The target is an iron chaperone from Enterococcus diestrammenae, or possibly one domain of it.

Target sequence: MAIFAEFLQEKVTDPARQQRLRAIFDRLAKDYPQLVGKIGWRQPLYTDHGTFIIAFKPTKNYLTVSPEVAAMTKFAVAIEEAGYTQITNPFRSGWQQPISYSLLAAIITFNRVEKQG

The site is a mostly helical surface that includes the target's Phe75 and the stretch from Tyr101 to Glu114, bordered by loops carrying Tyr32, Gln34, Gln116 and Gly117. A 64-residue minibinder lies against it with two helices.

Starting binder: SPYKGLSHDELLAASEKVIAKYEKLLNATTSPEGRARIKKAQKAEAGEIIKELLYNALLESLFN

All structures and binding effects described here come from computer prediction, not laboratory measurement. Each step makes substitutions in the current lead, the best design so far. Substituted residues belong to the binder, and their contact partners to the target.

## Step 1: Positions 16, 19 and 46

On the binder's first helix, Glu16 touches Gln34 and forms a salt bridge with Arg112, while Ile19 rests on Arg112. Ala46, on the second helix, grazes Thr109 and Val113. Which way does predicted affinity move with E16D, I19R and A46F?

Sharply downward. Phe46 gains packing, but the shorter Asp16 loses the salt bridge and Arg19 puts a positive charge beside Arg112. Either may outweigh the gain.

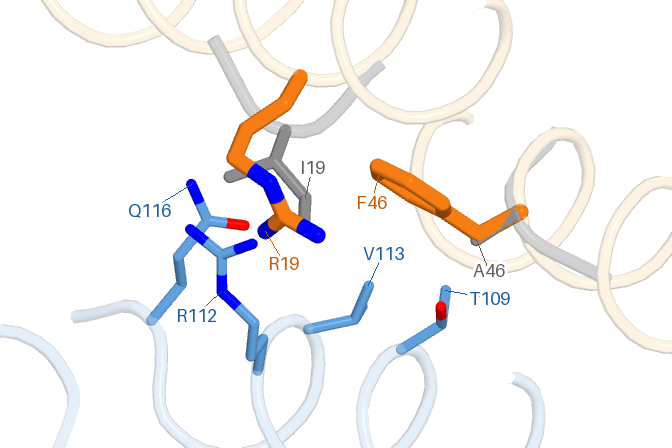
I19R and A46F near Thr109, Arg112 and Val113, with old side chains gray, new ones orange and target residues blue. In every panel, a dashed line is a polar contact in that particular model; some don't hold up in repeat predictions, and the text doesn't count them.

## Step 2: Positions 8, 42 and 53

His8, on the first helix, hydrogen-bonds to Asp31 and touches Tyr101. On the second, Gln42 lies on Val113 and bonds to Gln116, and Leu53 covers Ala105 and Ala106. Do H8F, Q42F and L53F tighten modelled binding?

No, it is far weaker. The binder adopts a different pose, with Phe8 and Phe53 against Trp41 and Phe52, so this says little about each ring at the original site.

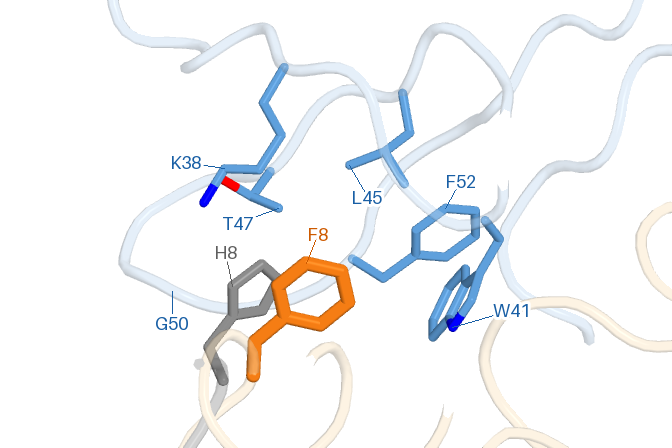
H8F near the target's Trp41, Leu45 and Phe52, with the old binder laid onto the new pose.

## Step 3: Position 16

Glu16 sits between the target's Gln34 and Arg112. If we trade its salt bridge away with E16H, does predicted binding go down?

No, it goes up. His16 packs against Tyr32 and Gln34 and hydrogen-bonds to Gln34, Arg112 and the Asp31 backbone. A ring that can both donate and accept hydrogen bonds seems to suit this polar spot better than a carboxylate. This variant becomes the current lead.

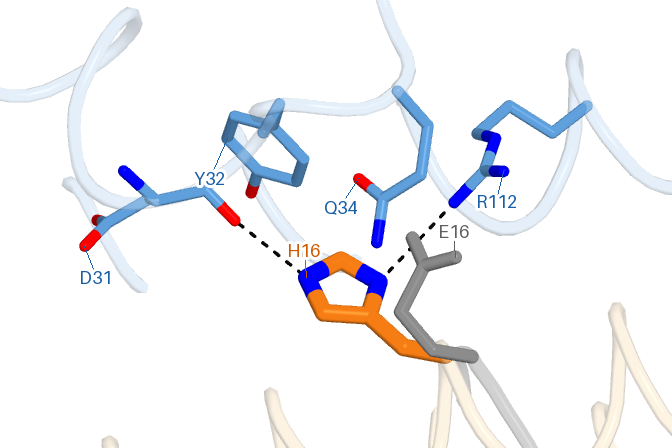
E16H among the target's Asp31, Tyr32, Gln34 and Arg112.

## Step 4: Positions 16, 23 and 42

His16 holds its new network, Glu23 on the same helix now bonds to His49, and Gln42 bonds to Gln116. Is computed binding impaired by H16P, E23D and Q42Y?

Yes, severely. Asp23 and Tyr42 both bond to Gln116, but Pro16 makes no lasting contact. Proline also disrupts helices, making it the likeliest cause.

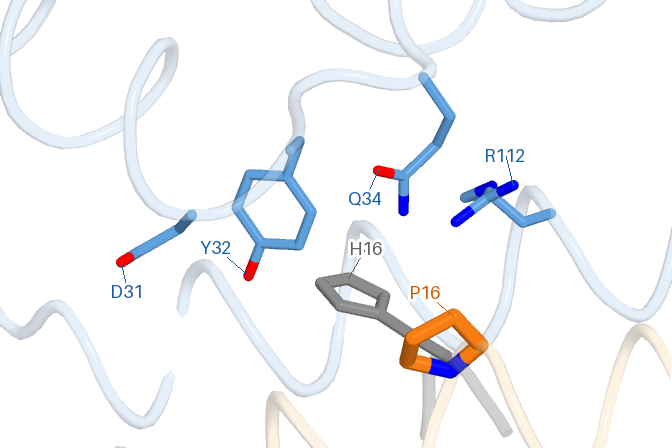
H16P beside the target's Asp31, Tyr32, Gln34 and Arg112.

## Step 5: Positions 8, 42 and 60

His8 now contacts Arg27 and Tyr101, Gln42 meets Val113 and Gln116, and Glu60, late in the second helix, bonds to Ser100 and Ser102. Where do H8F, Q42F and E60D take predicted affinity?

Downward. Phe8 packs broadly around Tyr101, but Phe42 cannot hydrogen-bond to Gln116 and Asp60 hardly reaches Ser102. The lost bonds may be responsible.

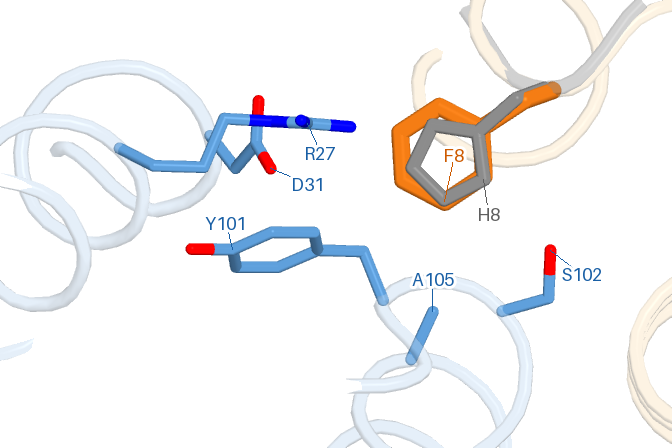
H8F near the target's Arg27, Asp31, Tyr101, Ser102 and Ala105.

## Step 6: Position 60

Glu60 bonds to the target's Ser100 and Ser102. Is the E60S variant predicted to bind more tightly than the current lead?

No, about as tightly. Ser60 loses touch with the target, while the binder's His8 picks up a bond to Ser102. Glu60's bonds look dispensable, which shifts suspicion in step 5 toward Q42F.

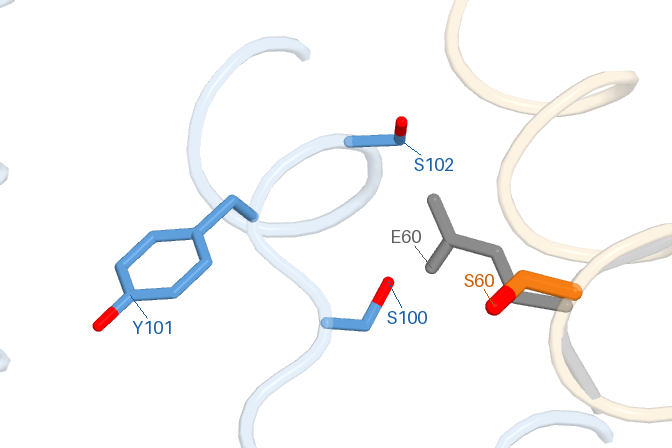
E60S beside the target's Ser100, Tyr101 and Ser102.

## Step 7: Positions 12, 50 and 58

Leu12, on the first helix, lies against Asp31 and Tyr32. On the second, Ile50 nestles among Phe75, Ala106, Thr109 and Phe110, and Leu58 touches Glu81. With L12E, I50M and L58I, does modelled binding fall?

Yes, steeply. Glu12 bonds to Tyr32 but brings a negative charge near Asp31, Met50 loses Phe75, and Ile58 only brushes Glu81. Repulsion and poorer packing could both contribute.

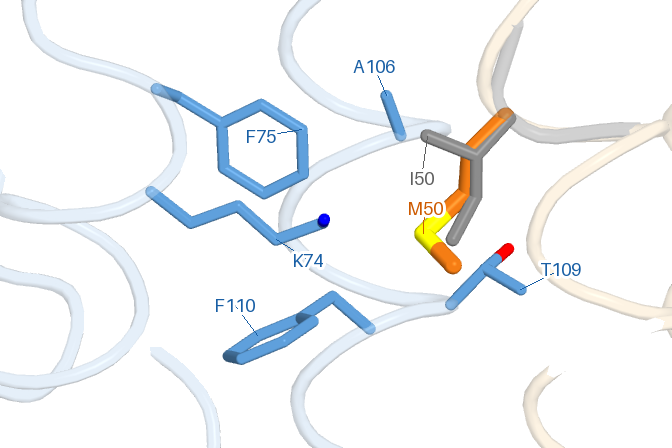
I50M among the target's Phe75, Ala106, Thr109 and Phe110.

## Step 8: Positions 8, 12 and 46

His8 contacts Arg27 and Tyr101, Leu12 covers Asp31 and Tyr32, and Ala46 scarcely reaches Thr109 and Val113. Do H8F, L12I and A46V harm predicted binding?

Not at all; they enhance it. Phe8 spreads over Asp31, Tyr101, Ser102 and Ala105, Ile12 keeps leucine's partners, and Val46 settles on Val113. Added nonpolar contact plausibly helps, though no single substitution can take the credit. All three enter the current lead.

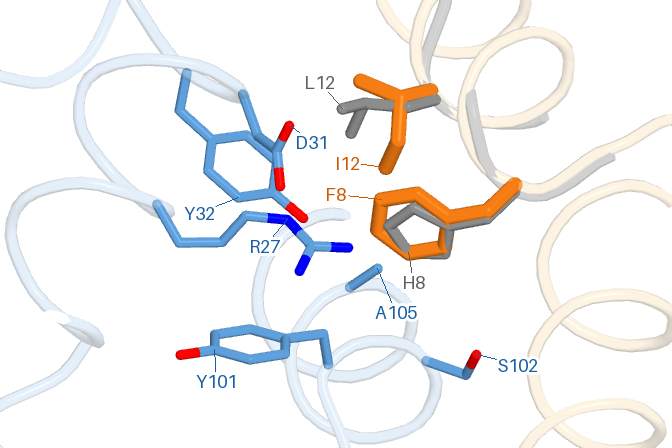
H8F and L12I near the target's Asp31, Tyr32, Tyr101 and Ala105.

## Step 9: Positions 16, 23 and 50

His16 bridges Gln34 and Arg112, Glu23 now lies near the like-charged Asp48, and Ile50 fills the patch by Phe75 and Phe110. Which way do H16L, E23S and I50Y move computed affinity?

Far downward. Ser23 bonds to Gln116 and Tyr50 to Lys74, but Tyr50 loses Thr109 and Leu16 only skims histidine's partners. Losing that polar network is a likely cost.

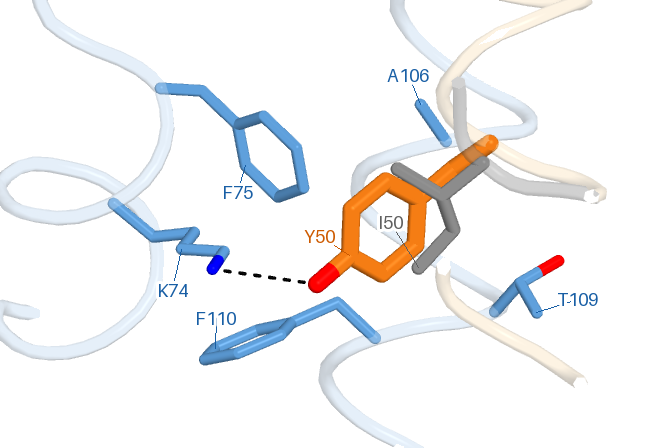
I50Y near the target's Lys74, Phe75, Ala106 and Phe110.

## Step 10: Position 9

Asp9, on the first helix, sits near another negative charge, the target's Asp31. Does D9R give tighter predicted binding?

No, much the same. Arg9 finds no stable partner, suggesting that the repulsion matters little here. The current lead keeps Asp9.

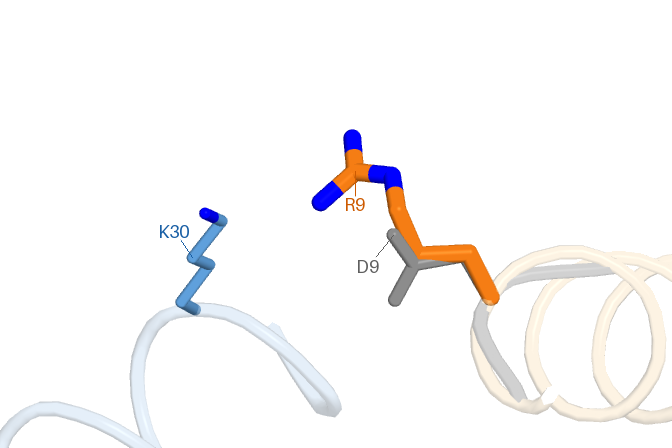
D9R near the target's Lys30.

## Step 11: Positions 12, 42 and 57

Ile12 packs against Asp31 and Tyr32, Gln42 bonds to Gln116, and Ala57, on the second helix, fits against Ser102 and Leu103. If we introduce I12D, Q42N and A57M, does modelled binding drop?

Yes, heavily. Asn42 keeps glutamine's contacts, and Met57 reaches toward Ala78 and Ala82. Asp12 trades packing for a like charge beside Asp31, a suspect shared with step 7.

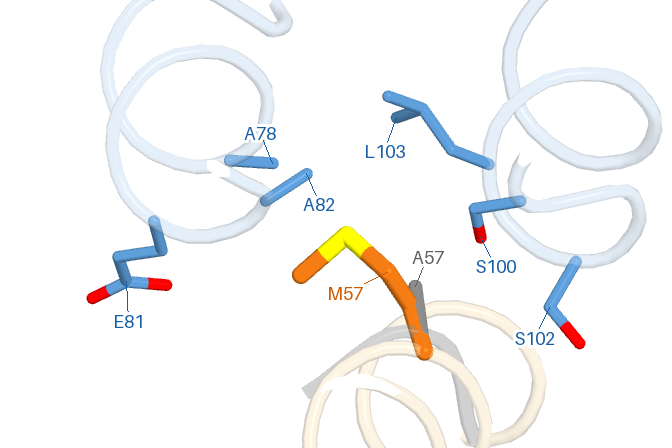
A57M near the target's Ala78, Ala82, Ser102 and Leu103.

## Step 12: Positions 19, 23 and 57

Ile19 rests on Arg112 and Val113, Glu23 is near Asp48, and Ala57 meets Ser102 and Leu103. Is predicted binding impaired by I19M, E23S and A57F?

Yes, it is. Met19 keeps the same partners and Ser23 makes little contact. Phe57 touches more of the target, yet the binder's Ile12, His16 and Leu58 each lose a contact, so its bulk may unseat the helices.

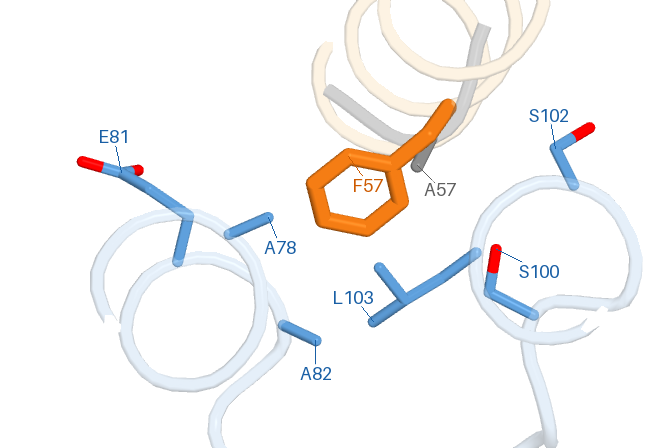
A57F among the target's Ala78, Glu81, Ala82, Ser100 and Leu103.

## Step 13: Position 54

Leu54, on the second helix, packs against Phe75 and Ala106. Where does L54F send computed affinity?

Downward. Phe54 keeps Phe75 but exchanges Ala106 for Ala78, and the binder's Ile50 also loses Ala106. The ring seems too large for close packing here.

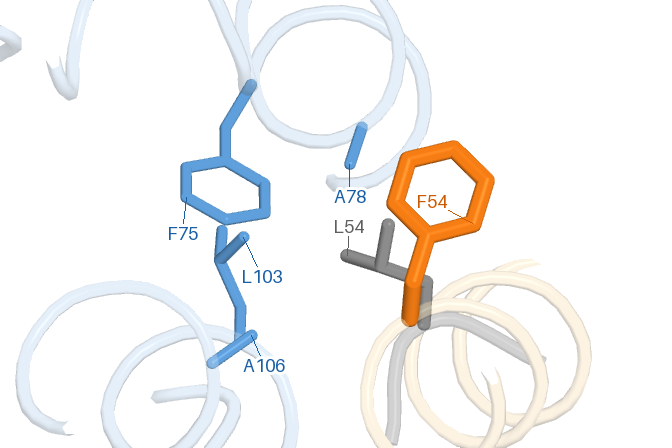
L54F near the target's Phe75, Ala78 and Ala106.

## Step 14: Position 39

Lys39, on the second helix, hydrogen-bonds to the backbone of Gly117, the last residue of the target sequence. Is K39Q expected to bind more tightly?

No, less tightly. Gln39 hardly reaches Gly117, so lysine's length, and perhaps its positive charge near the chain end, appears useful.

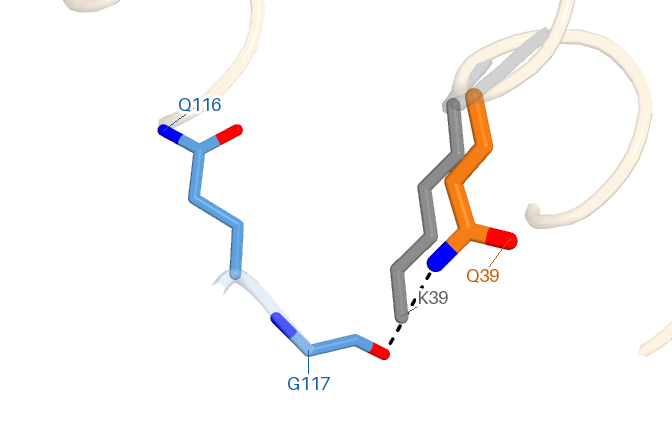
K39Q beside the target's Gln116 and Gly117.

## Step 15: Positions 4, 53 and 56

Lys4 is in a loop with no lasting target contact, Leu53 covers Ala105 and Ala106, and Asn56 brushes Ser102. With K4S, L53K and N56Y, does predicted binding go down?

Yes, a long way. Positions 4 and 56 gain no contacts. Lys53 bonds to Thr109 but brings a charge onto the nonpolar alanines, probably at a cost, and packing loosens elsewhere.

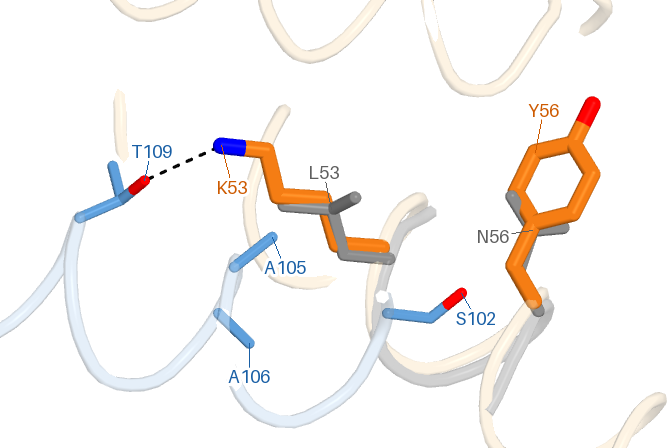
L53K and N56Y near the target's Ser102, Ala105, Ala106 and Thr109.

## Step 16: Position 53

Leu53 lies across the target's Ala105 and Ala106. Does L53F alone impair modelled binding?

No, it is preserved. Phe53 covers the same alanines, so this surface seems to accept either large hydrophobic side chain. Leu53 stays in the current lead.

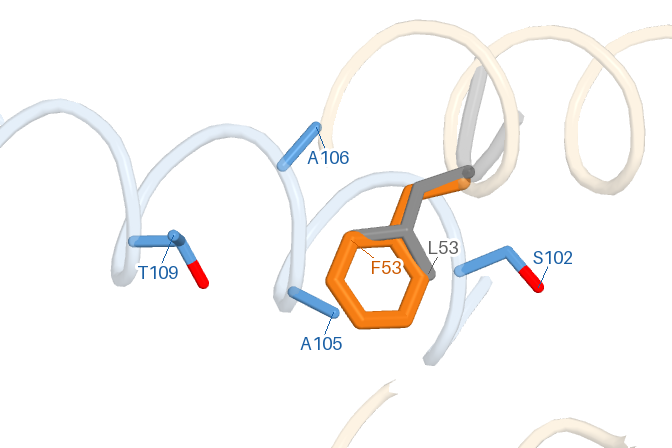
L53F over the target's Ala105 and Ala106.

## Step 17: Positions 23, 61 and 64

Glu23 is near Asp48, Ser61 bonds to the Glu81 backbone, and the terminal Asn64 grazes Pro98. Which way does predicted affinity move with E23R, S61A and N64D?

It stays about level. Arg23 forms a salt bridge with Asp48, while Ala61 loses its bond and Asp64 has no steady partner. These effects may cancel or simply be small, and none is carried forward.

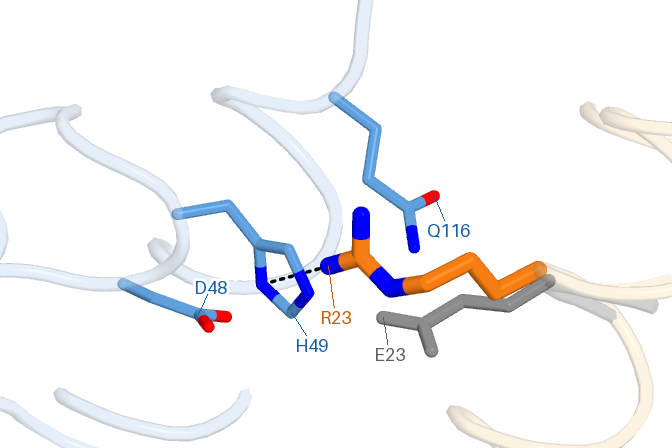
E23R near the target's Asp48 and His49.

## Step 18: Position 42

Gln42 packs against Val113 and bonds to Gln116. Does Q42V tighten computed binding?

No, it weakens it greatly. Val42 keeps Val113 but cannot make the hydrogen bond, and its branched shape is less suited to a helix. Tyr42 and Asn42 kept the bond in variants that also fell, but their companion substitutions could explain that.

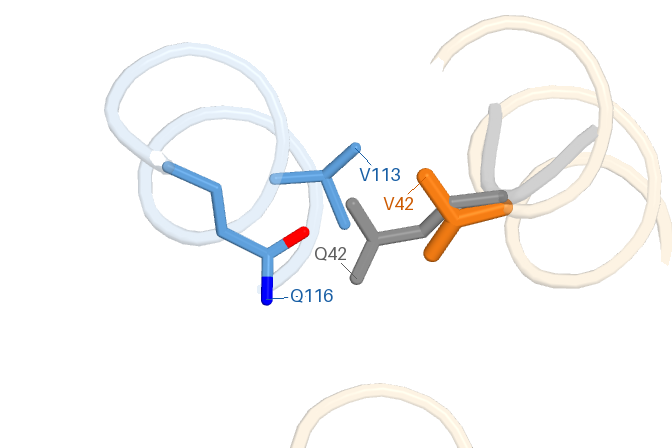
Q42V beside the target's Val113 and Gln116.

## Step 19: Position 53

Leu53 shields the target's Ala105 and Ala106. If we introduce L53G, does predicted binding decline?

Yes, sharply. Gly53 leaves both alanines uncovered, and the binder's Phe8, Ala57 and Leu58 lose contacts too. Glycine probably removes needed hydrophobic bulk while destabilizing the helix.

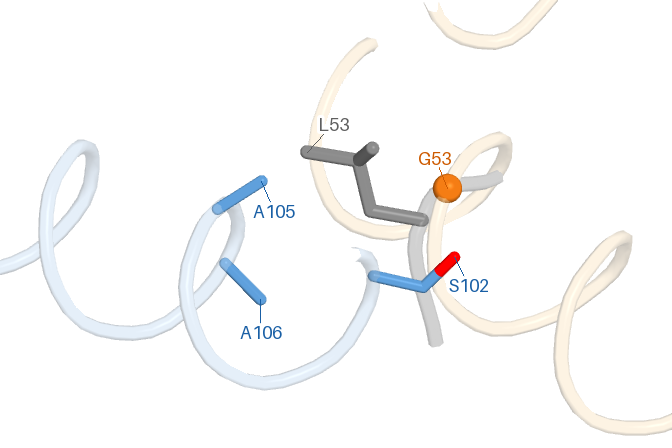
L53G near the target's Ser102, Ala105 and Ala106.

## The resulting design

The best design overall is the lead from step 8, carrying H8F, L12I, E16H and A46V. It is predicted to bind far better than the starting binder, and its interface is modelled with confidence.

Final binder: SPYKGLSFDELIAASHKVIAKYEKLLNATTSPEGRARIKKAQKAEVGEIIKELLYNALLESLFN

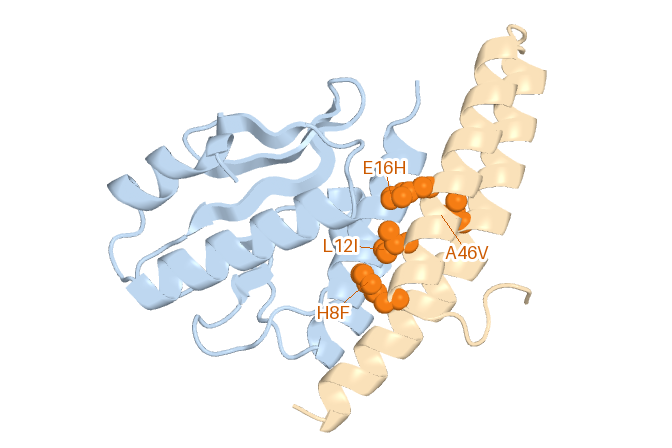
The final complex, with the target pale blue, the binder pale orange and side chains that differ from the start as orange spheres.

## What this target wants

The predictions favor a closely fitted hydrophobic stripe on the binder's second helix. Ile50 and Leu54 meet the target's Phe75 and Ala106, and leucine or phenylalanine at 53 covers its two alanines. With less direct evidence, they favor a small residue at 57 and the combination of Phe8, Ile12 and Val46.

Around this core, they favor particular polar side chains: histidine at 16 between the target's Gln34 and Arg112, glutamine at 42 for Gln116, and lysine at 39 for the Gly117 backbone. Positions 9 and 60 appear tolerant, as may 23, 61 and 64.

They disfavor glycine at 53, phenylalanine at 54, valine at 42 and glutamine at 39. Combined substitutions also caution against acids at 12, arginine at 19, lysine at 53, proline or leucine at 16, and extra bulk at 50 or 57.